# Designing a minibinder against FlgN

The starting design is an 85-residue minibinder of three helices, whose long second helix lies across a mostly helical surface of the flagellar biosynthesis protein FlgN from Eubacteriales.

Target sequence: MESLFLELKNALEKQMQTMKQLLYTAREHNRALRQLDINLLNSTLKKEEELAATLSRQDQARKNTTSGLAEKLGLPDDVSLSQFTDTAPSGIIGELNAIRESMKSMALELDEINALNESLTKQAMRVNEMILRIFTQTGKAYSPAGKKVEEPLKLSLLDKKV

Starting binder: MKLKELLEEIREEIKRLEKYGPKSPEAKEYLELLKELEKAVEKLIDIFENAMVRIAYIQPLLYSIADLDFGDDDEIYEYFKKYRR

In silico complex, binder last:
């Protein structure tokens, strides 16, 4: 009843806060890719892993709360959140709608940034492969004949950045 | 999978040089370079594959969250289609 709707609101608020952190972290992920900052990239990946795991658990908890509400109200298990607004206590309807709209907006923005990050990751992989093949071609001039063509570039700079 | 192909090429060259032994200071320096390169390529593959995994893992969560508003699969699809590339 009212307590179940409050439980739903609390579950959605937790998801919303995790979504905000994930969105911020995804923007930092994008910046790391654009700046080729491997240290920042690695730290944002670790944070994204933590936040995604948290969001997954929160999403399951919300689904359980939604399912309990649907059962108590005699509604199908697959009802949307909008279908609960007709039965929610008047003091909660406005809050649930605001949270719903905020989460929808963040999901759209996060999907957009994820698509950009995917494209930039694929580009970074191609660029790095190209650069590293130059090193291997330079090195082949030394082996097995031992005759050099040009001095190879040092990879210690790449190692230090990781 | 070009980086993984490059890693295999580096590993094969290391095996070849270790089997026959580097015969010159230049060949010995090249073997050391290859070992450094192997480590660097392994780290890059790990980082970028983790980035792809995180992107892929997040996507189903976004669909589940969007389902809060949509009961129509076509609306969910259209909602994300215009931002997918």
């Amino acid at each position: 009843m009212e307590s179940l709707f409050l439980e739903l609101k609390n579950a959605l608020e937790k998801q919303m806060q995790t979504m905000k952190q994930l969105l911020y972290t995804a923007r930092e992920h994008n910046r790391a890719l654009r700046q080729l900052d491997i240290n920042l990239l690695n730290s944002t990946l670790k944070k994204e892993e933590e936040l995604a795991a948290t969001l997954s658990r929160q999403d399951q908890a919300r689904k359980n709360t939604t399912s309990g509400l649907a059962e108590k109200l005699g509604l199908p298990d697959d009802v949307s959140l909008s279908q609960f607004t007709d039965t929610a206590p008047s003091g909660i309807i406005g809050e649930l709608n605001a949270i719903r709209e905020s989460m929808k907006s963040m999901a759209l923005e996060l999907d957009e940034i994820n698509a950009l990050n995917e494209s930039l990751t694929k580009q970074a992989m191609r660029v790095n492969e190209m650069i590293l093949r130059i090193f291997t071609q330079t090195g082949k001039a030394y082996s097995p004949a031992g005759k050099k063509v040009e001095e190879p570039l040092k990879l210690s700079l790449l190692d230090k950045k990781v | 999978m070009k980086l993984k192909e490059l890693l295999e090429e580096i590993r094969e060259e290391i095996k070849r040089l270790e089997k026959y032994g580097p015969k010159s200071p230049e060949a010995k320096e090249y073997l050391e370079l290859l070992k450094e390169l192997e480590k660097a390529v392994e780290k890059l593959i790990d980082i970028f594959e983790n980035a792809m995994v995180r992107i892929a893992y997040i996507q189903p969560l976004l669909y589940s969250i969007a389902d809060l508003d949509f009961g129509d699969d076509d609306e969910i699809y259209e909602y994300f289609k215009k931002y997918r590339r």

The binder's second helix supplies most of the interface, including a run of hydrophobic side chains from Leu44 to Phe70. Its first helix reaches target Glu129, Leu132 and Arg133, while its third rests against target Ala107, Leu108 and Asp111. All structures and binding effects here come from computer modelling, and none is measured. Each round mutates the best design so far and is compared with it.

## Round 1

What does L68G, late in the binder's second helix, do?

Prediction: Computed binding goes up by a large margin, and L68G is kept. Leu68 lay against target Leu12, Arg62 and Met103 and made a backbone hydrogen bond with Leu81. Glycine only grazes Arg62 and Leu81, while the binder's Asp69 gains a salt bridge to Arg62. The contacts alone do not explain so large a gain; perhaps removing the side chain lets this segment settle more comfortably.

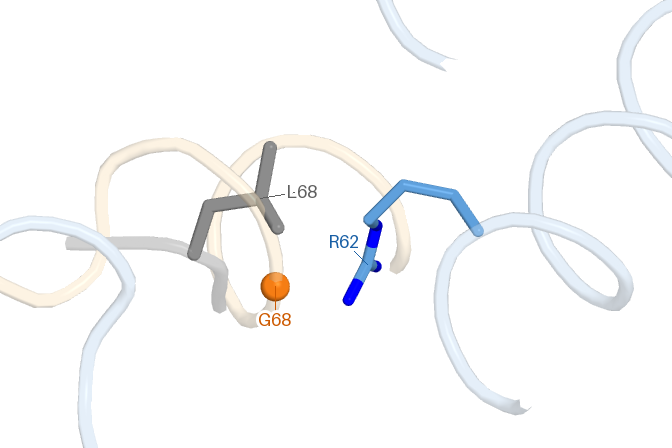
L68G near target Arg62, with the old binder laid onto the new pose, the old side chain gray, the new residue orange and the target blue. Here and below, any dashes link polar atoms that lie close in one sampled model; only those that persist from model to model count as bonds in the text.

## Round 2

How does the design fare with K2W, at the N-terminus, and I76W, in the third helix?

Prediction: The pair is predicted to be damaging and is dropped. Trp2 meets target Glu129 as lysine did, and Trp76 adds target Ala107 to the existing contact with Leu108. However, the binder's Asp72 loses its salt bridge to target Arg100. The bulk at 76 may disturb that neighbourhood, but neither mutation is tested alone.

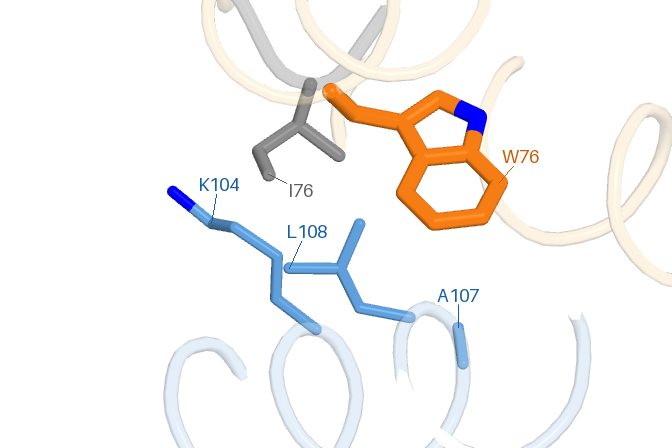
I76W with target Lys104, Ala107 and Leu108.

## Round 3

What follows from E26D, in the second helix?

Prediction: Predicted affinity is about unchanged, so Glu26 stays. Glutamate rested against target Tyr142, whereas the shorter aspartate only brushes Tyr142 and Val149. This loop contact seems to contribute little.

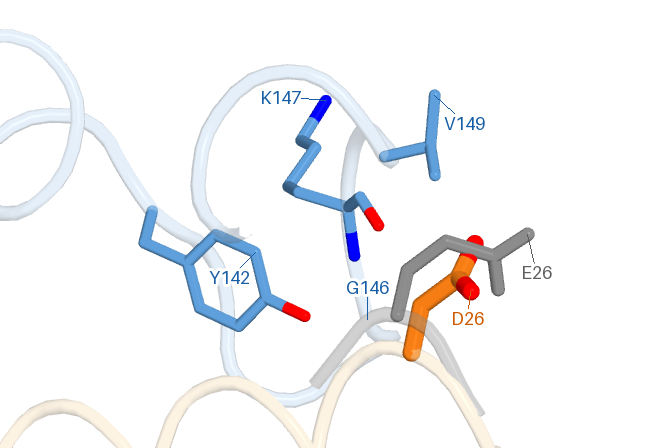
E26D with target Tyr142, Gly146, Lys147 and Val149.

## Round 4

What happens with M52V and I58A, midway along the second helix?

Prediction: The variant scores far below the best design so far and is discarded. Met52 lay across target Glu118, Thr121 and Lys122, and Ile58 against Leu110 and Asn114. The mutant cannot be placed reliably on the target, so its contacts are unknown. Shrinking both side chains probably removes central packing, though their separate shares are unclear.

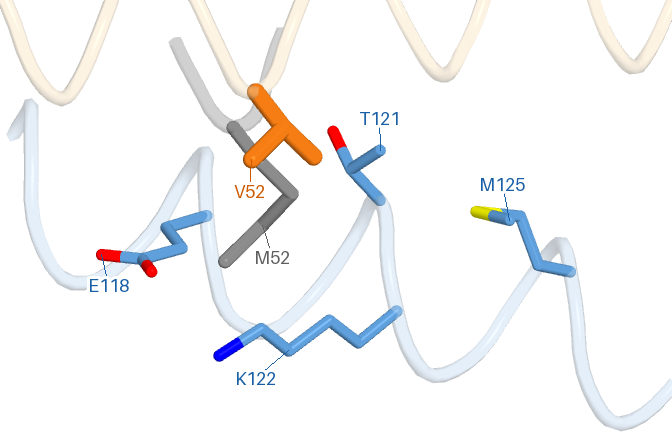
M52V with target Glu118, Thr121, Lys122 and Met125.

## Round 5

What is the effect of F48Y and D69L, both in the second helix?

Prediction: Predicted affinity increases, and both mutations are carried forward. Tyr48 keeps phenylalanine's contacts with target Thr121, Ala124 and Met125, reaches Leu41 and forms a hydrogen bond to Asn128. Leu69 trades the salt bridge with target Arg62 for contact with Leu81 and Met103, keeping a backbone hydrogen bond to Arg100. Either the added hydroxyl or the new hydrophobic packing could account for the gain.

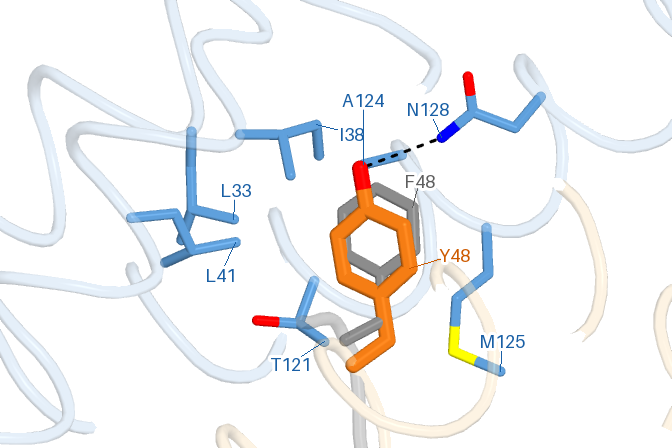
F48Y with target residues including Leu41, Thr121, Ala124, Met125 and Asn128.

## Round 6

Where do Y48T and G68N, in the same helix, leave the design?

Prediction: Computed binding goes down, and neither is kept. Thr48 still touches target Thr121 and Met125 but loses Leu41, Ala124 and the hydrogen bond to Asn128. Asn68 retains glycine's backbone bond with target Leu81, which had returned in round 5, and adds contact with Arg62. An underfilled site at 48, crowding at 68, or both may be responsible.

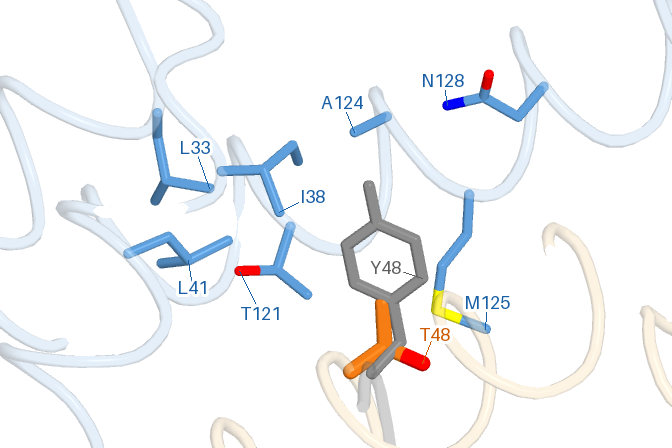
Y48T with target residues including Leu41, Thr121, Ala124, Met125 and Asn128.

## Round 7

What does K2P do at the binder's N-terminus?

Prediction: It is predicted to be tolerated, with no clear gain, so Lys2 remains. Proline touches target Glu129 just as lysine did, suggesting that a positive charge is unnecessary here.

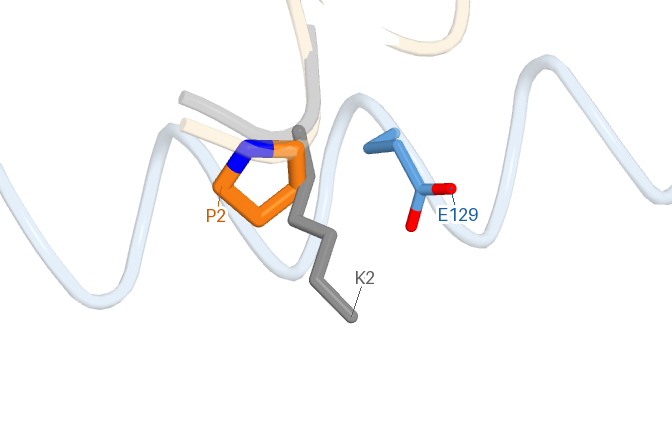
K2P with target Glu129.

## Round 8

And K2P combined with Y30R, in the second helix?

Prediction: The pair scores about level with the best design so far and is set aside. Pro2 again meets target Glu129. Arg30 exchanges tyrosine's contact with target Gly139 for a hydrogen bond to the backbone of Thr136, apparently an even trade.

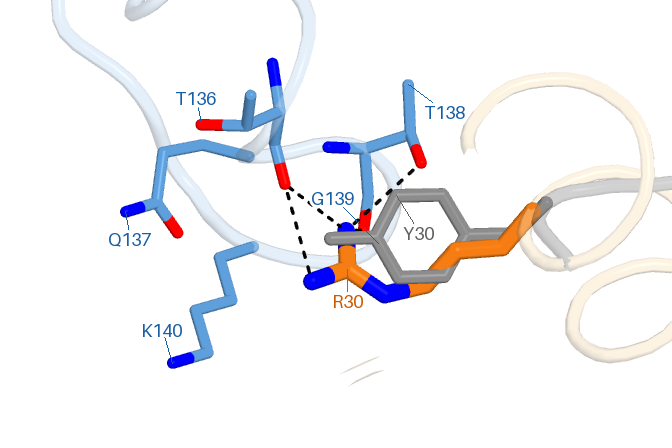
Y30R with target Thr136, Gln137, Thr138, Gly139 and Lys140.

## Round 9

How do A40G and L62V, both in the second helix, turn out?

Prediction: Computed binding holds roughly steady, and neither is adopted. Ala40 had no consistent target contact, and glycine only skims target Leu158. Val62 loses leucine's contact with target Asp111 but keeps Ala107 and Leu110, which may be the part of this hydrophobic packing that matters.

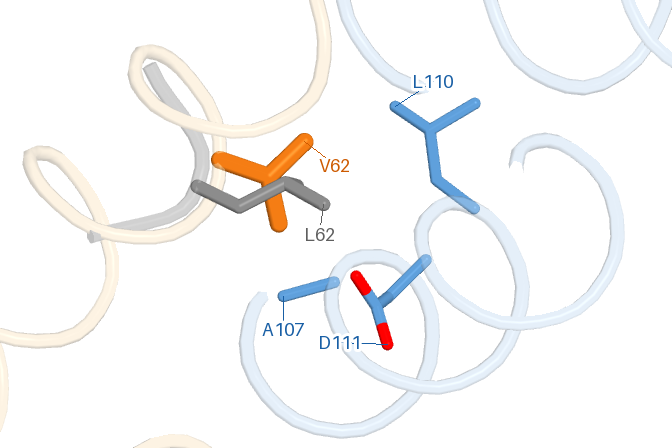
L62V with target Ala107, Leu110 and Asp111.

## Round 10

What comes of Y57R, in the second helix?

Prediction: The mutation is predicted to be tolerated without improving the design, so Tyr57 stays. The ring lay against target Ala52, while arginine makes only glancing contact with Glu49. The aromatic contact appears dispensable at this stage.

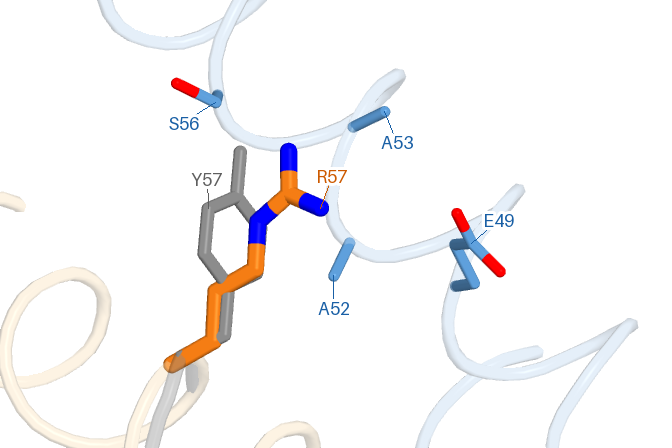
Y57R with target Glu49, Ala52, Ala53 and Ser56.

## Round 11

How does the binder respond to E9A, in the first helix, with Y48V, in the second?

Prediction: Predicted affinity decreases sharply, and both are dropped. Alanine removes Glu9's salt bridge to target Arg133. Val48, like threonine earlier, retains only target Thr121 and Met125, giving up Leu41, Ala124 and Asn128. The fall is steeper than in round 6, which hints that the salt bridge matters, although the variants differ in other ways too.

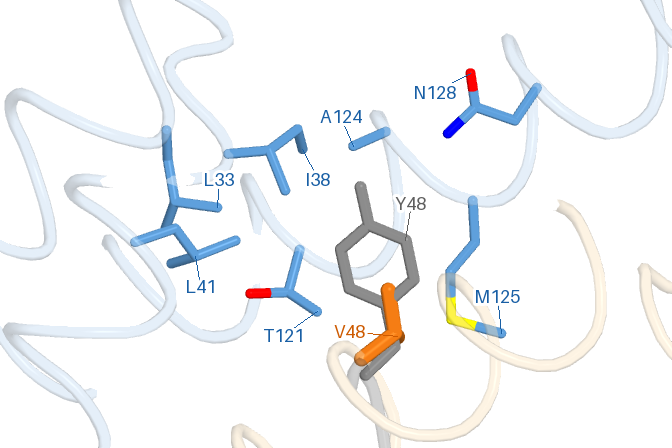
Y48V with target residues including Leu41, Thr121, Ala124, Met125 and Asn128.

## Round 12

What about Y48F and G68D, in the second helix?

Prediction: This variant scores below the best design so far and is not kept. Phe48 preserves much of the ring's packing but loses target Leu41 and the hydrogen bond to Asn128. Asp68 keeps the backbone bond with target Leu81 and gains salt bridges to Arg62 and Lys63, yet sits close to the like-charged Asp59. The missing hydroxyl, repulsion or crowding could each outweigh the new salt bridges.

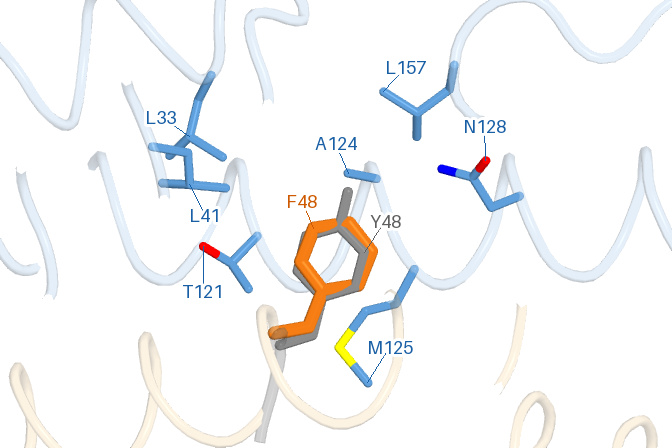
Y48F with target residues including Leu41, Thr121, Ala124, Met125 and Asn128.

## Round 13

What does Y30Q do in the second helix?

Prediction: Computed binding hardly moves, and Tyr30 is retained. Glutamine loses the contact with target Gly139 and finds no lasting replacement. Together with the arginine result, this suggests a permissive position.

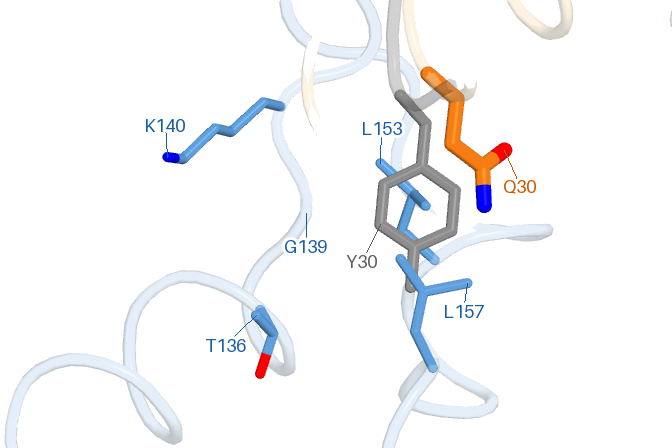
Y30Q with target Thr136, Gly139, Lys140, Leu153 and Leu157.

## Round 14

What results from L33H and R54I, both in the second helix?

Prediction: The pair is predicted to be advantageous and joins the best design so far. His33 meets target Pro152, where leucine had no regular partner. Ile54 keeps arginine's contacts with target Leu45 and Glu49 and adds Glu48. Nearby, the binder's Tyr57 gains contact with target Ala53 and a hydrogen bond to Ser56. A compact hydrophobic side chain at 54 may seat the helix more closely, but His33 could equally contribute.

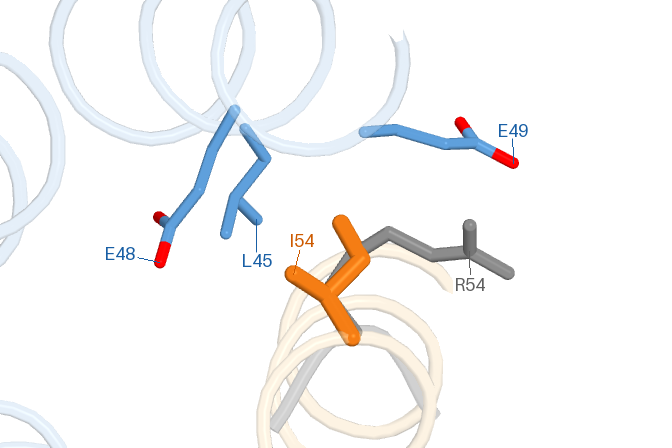
R54I with target Leu45, Glu48 and Glu49.

## Round 15

How do Y48K, in the second helix, and F80L, in the third, affect the design?

Prediction: Together they are predicted to be damaging, and both are discarded. Of tyrosine's target partners, Lys48 keeps only Met125. Leu80 still touches target Asp111 but no longer reaches Ala107 or Leu108. Both rings covered nonpolar surface, so either loss could explain the decline.

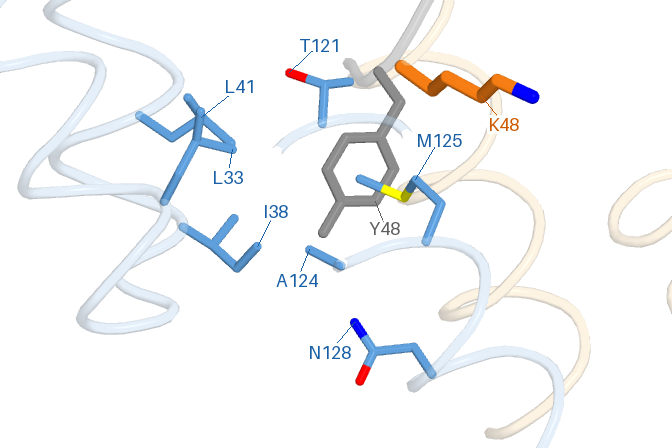
Y48K with target residues including Leu41, Thr121, Ala124, Met125 and Asn128.

## Round 16

What happens with F70R, at the end of the second helix, and Y79R, in the third?

Prediction: Predicted affinity stays much the same, so neither is adopted. Arg70 gives up phenylalanine's packing against target Arg100 and Lys104, keeps the backbone bond to Ser82, and adds hydrogen bonds to Ser80 and the backbone of Asp78. Arg79 still touches target Leu108 and replaces tyrosine's hydrogen bond to Asp111 with a salt bridge. Gains and losses seem to cancel.

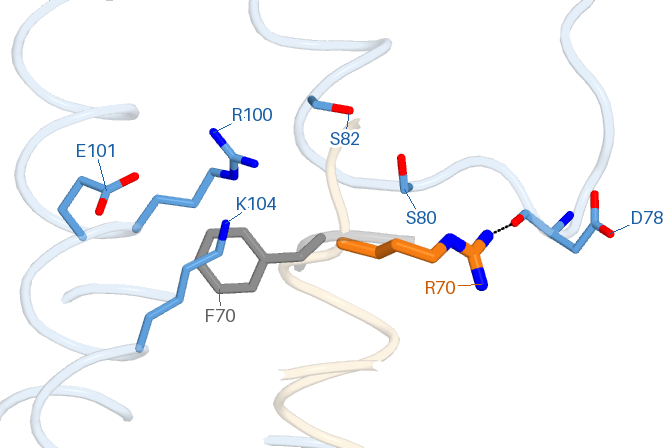
F70R with target Asp78, Ser80, Ser82, Arg100, Glu101 and Lys104.

## What does this target want from a binder?

The best design overall comes from round 14 and carries L33H, F48Y, R54I, L68G and D69L. Its computed binding is far above that of the start, and its interface is modelled with confidence.

Final binder: MKLKELLEEIREEIKRLEKYGPKSPEAKEYLEHLKELEKAVEKLIDIYENAMVIIAYIQPLLYSIADGLFGDDDEIYEYFKKYRR

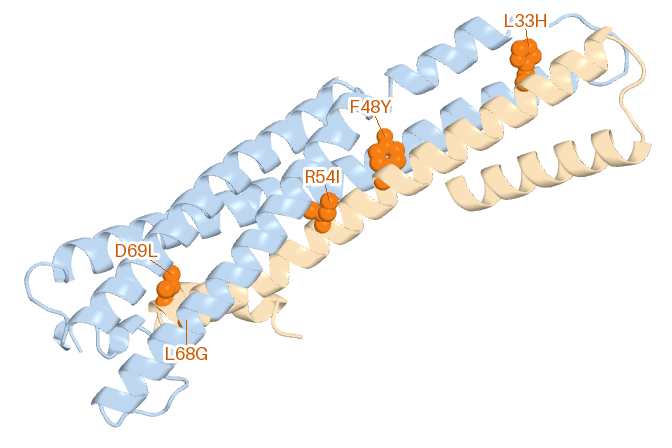
The final complex, with the target pale blue, the binder pale orange and the side chains that differ from the start as orange spheres.

The predictions favor a long helix that covers the target's nonpolar patches. At binder position 48 they favor tyrosine, whose ring lies against target Leu41, Thr121, Ala124 and Met125 while its hydroxyl reaches Asn128. Every variant replacing it fares worse, though each also carries another mutation. At 68 they favor glycine, whose backbone bonds to target Leu81; its advantage over leucine is the only gain traced to a single mutation.

Supporting evidence from paired mutations favors substantial hydrophobic side chains at binder Met52 and Ile58, Leu69 against target Met103, Ile54 against target Leu45, and His33 beside target Pro152. It also favors keeping binder Glu9 opposite target Arg133 and the ring of Phe80 over target Ala107 and Leu108.

Binder positions 26, 30 and 57 accept the substitutions tried, as do 2 with proline, 40 and 62 together, and 70 and 79 together. The predictions argue against shrinking 52 and 58 together, placing small or charged residues at 48, restoring a side chain at 68, or putting tryptophan at both 2 and 76. An added salt bridge is, by itself, no guarantee of higher predicted affinity.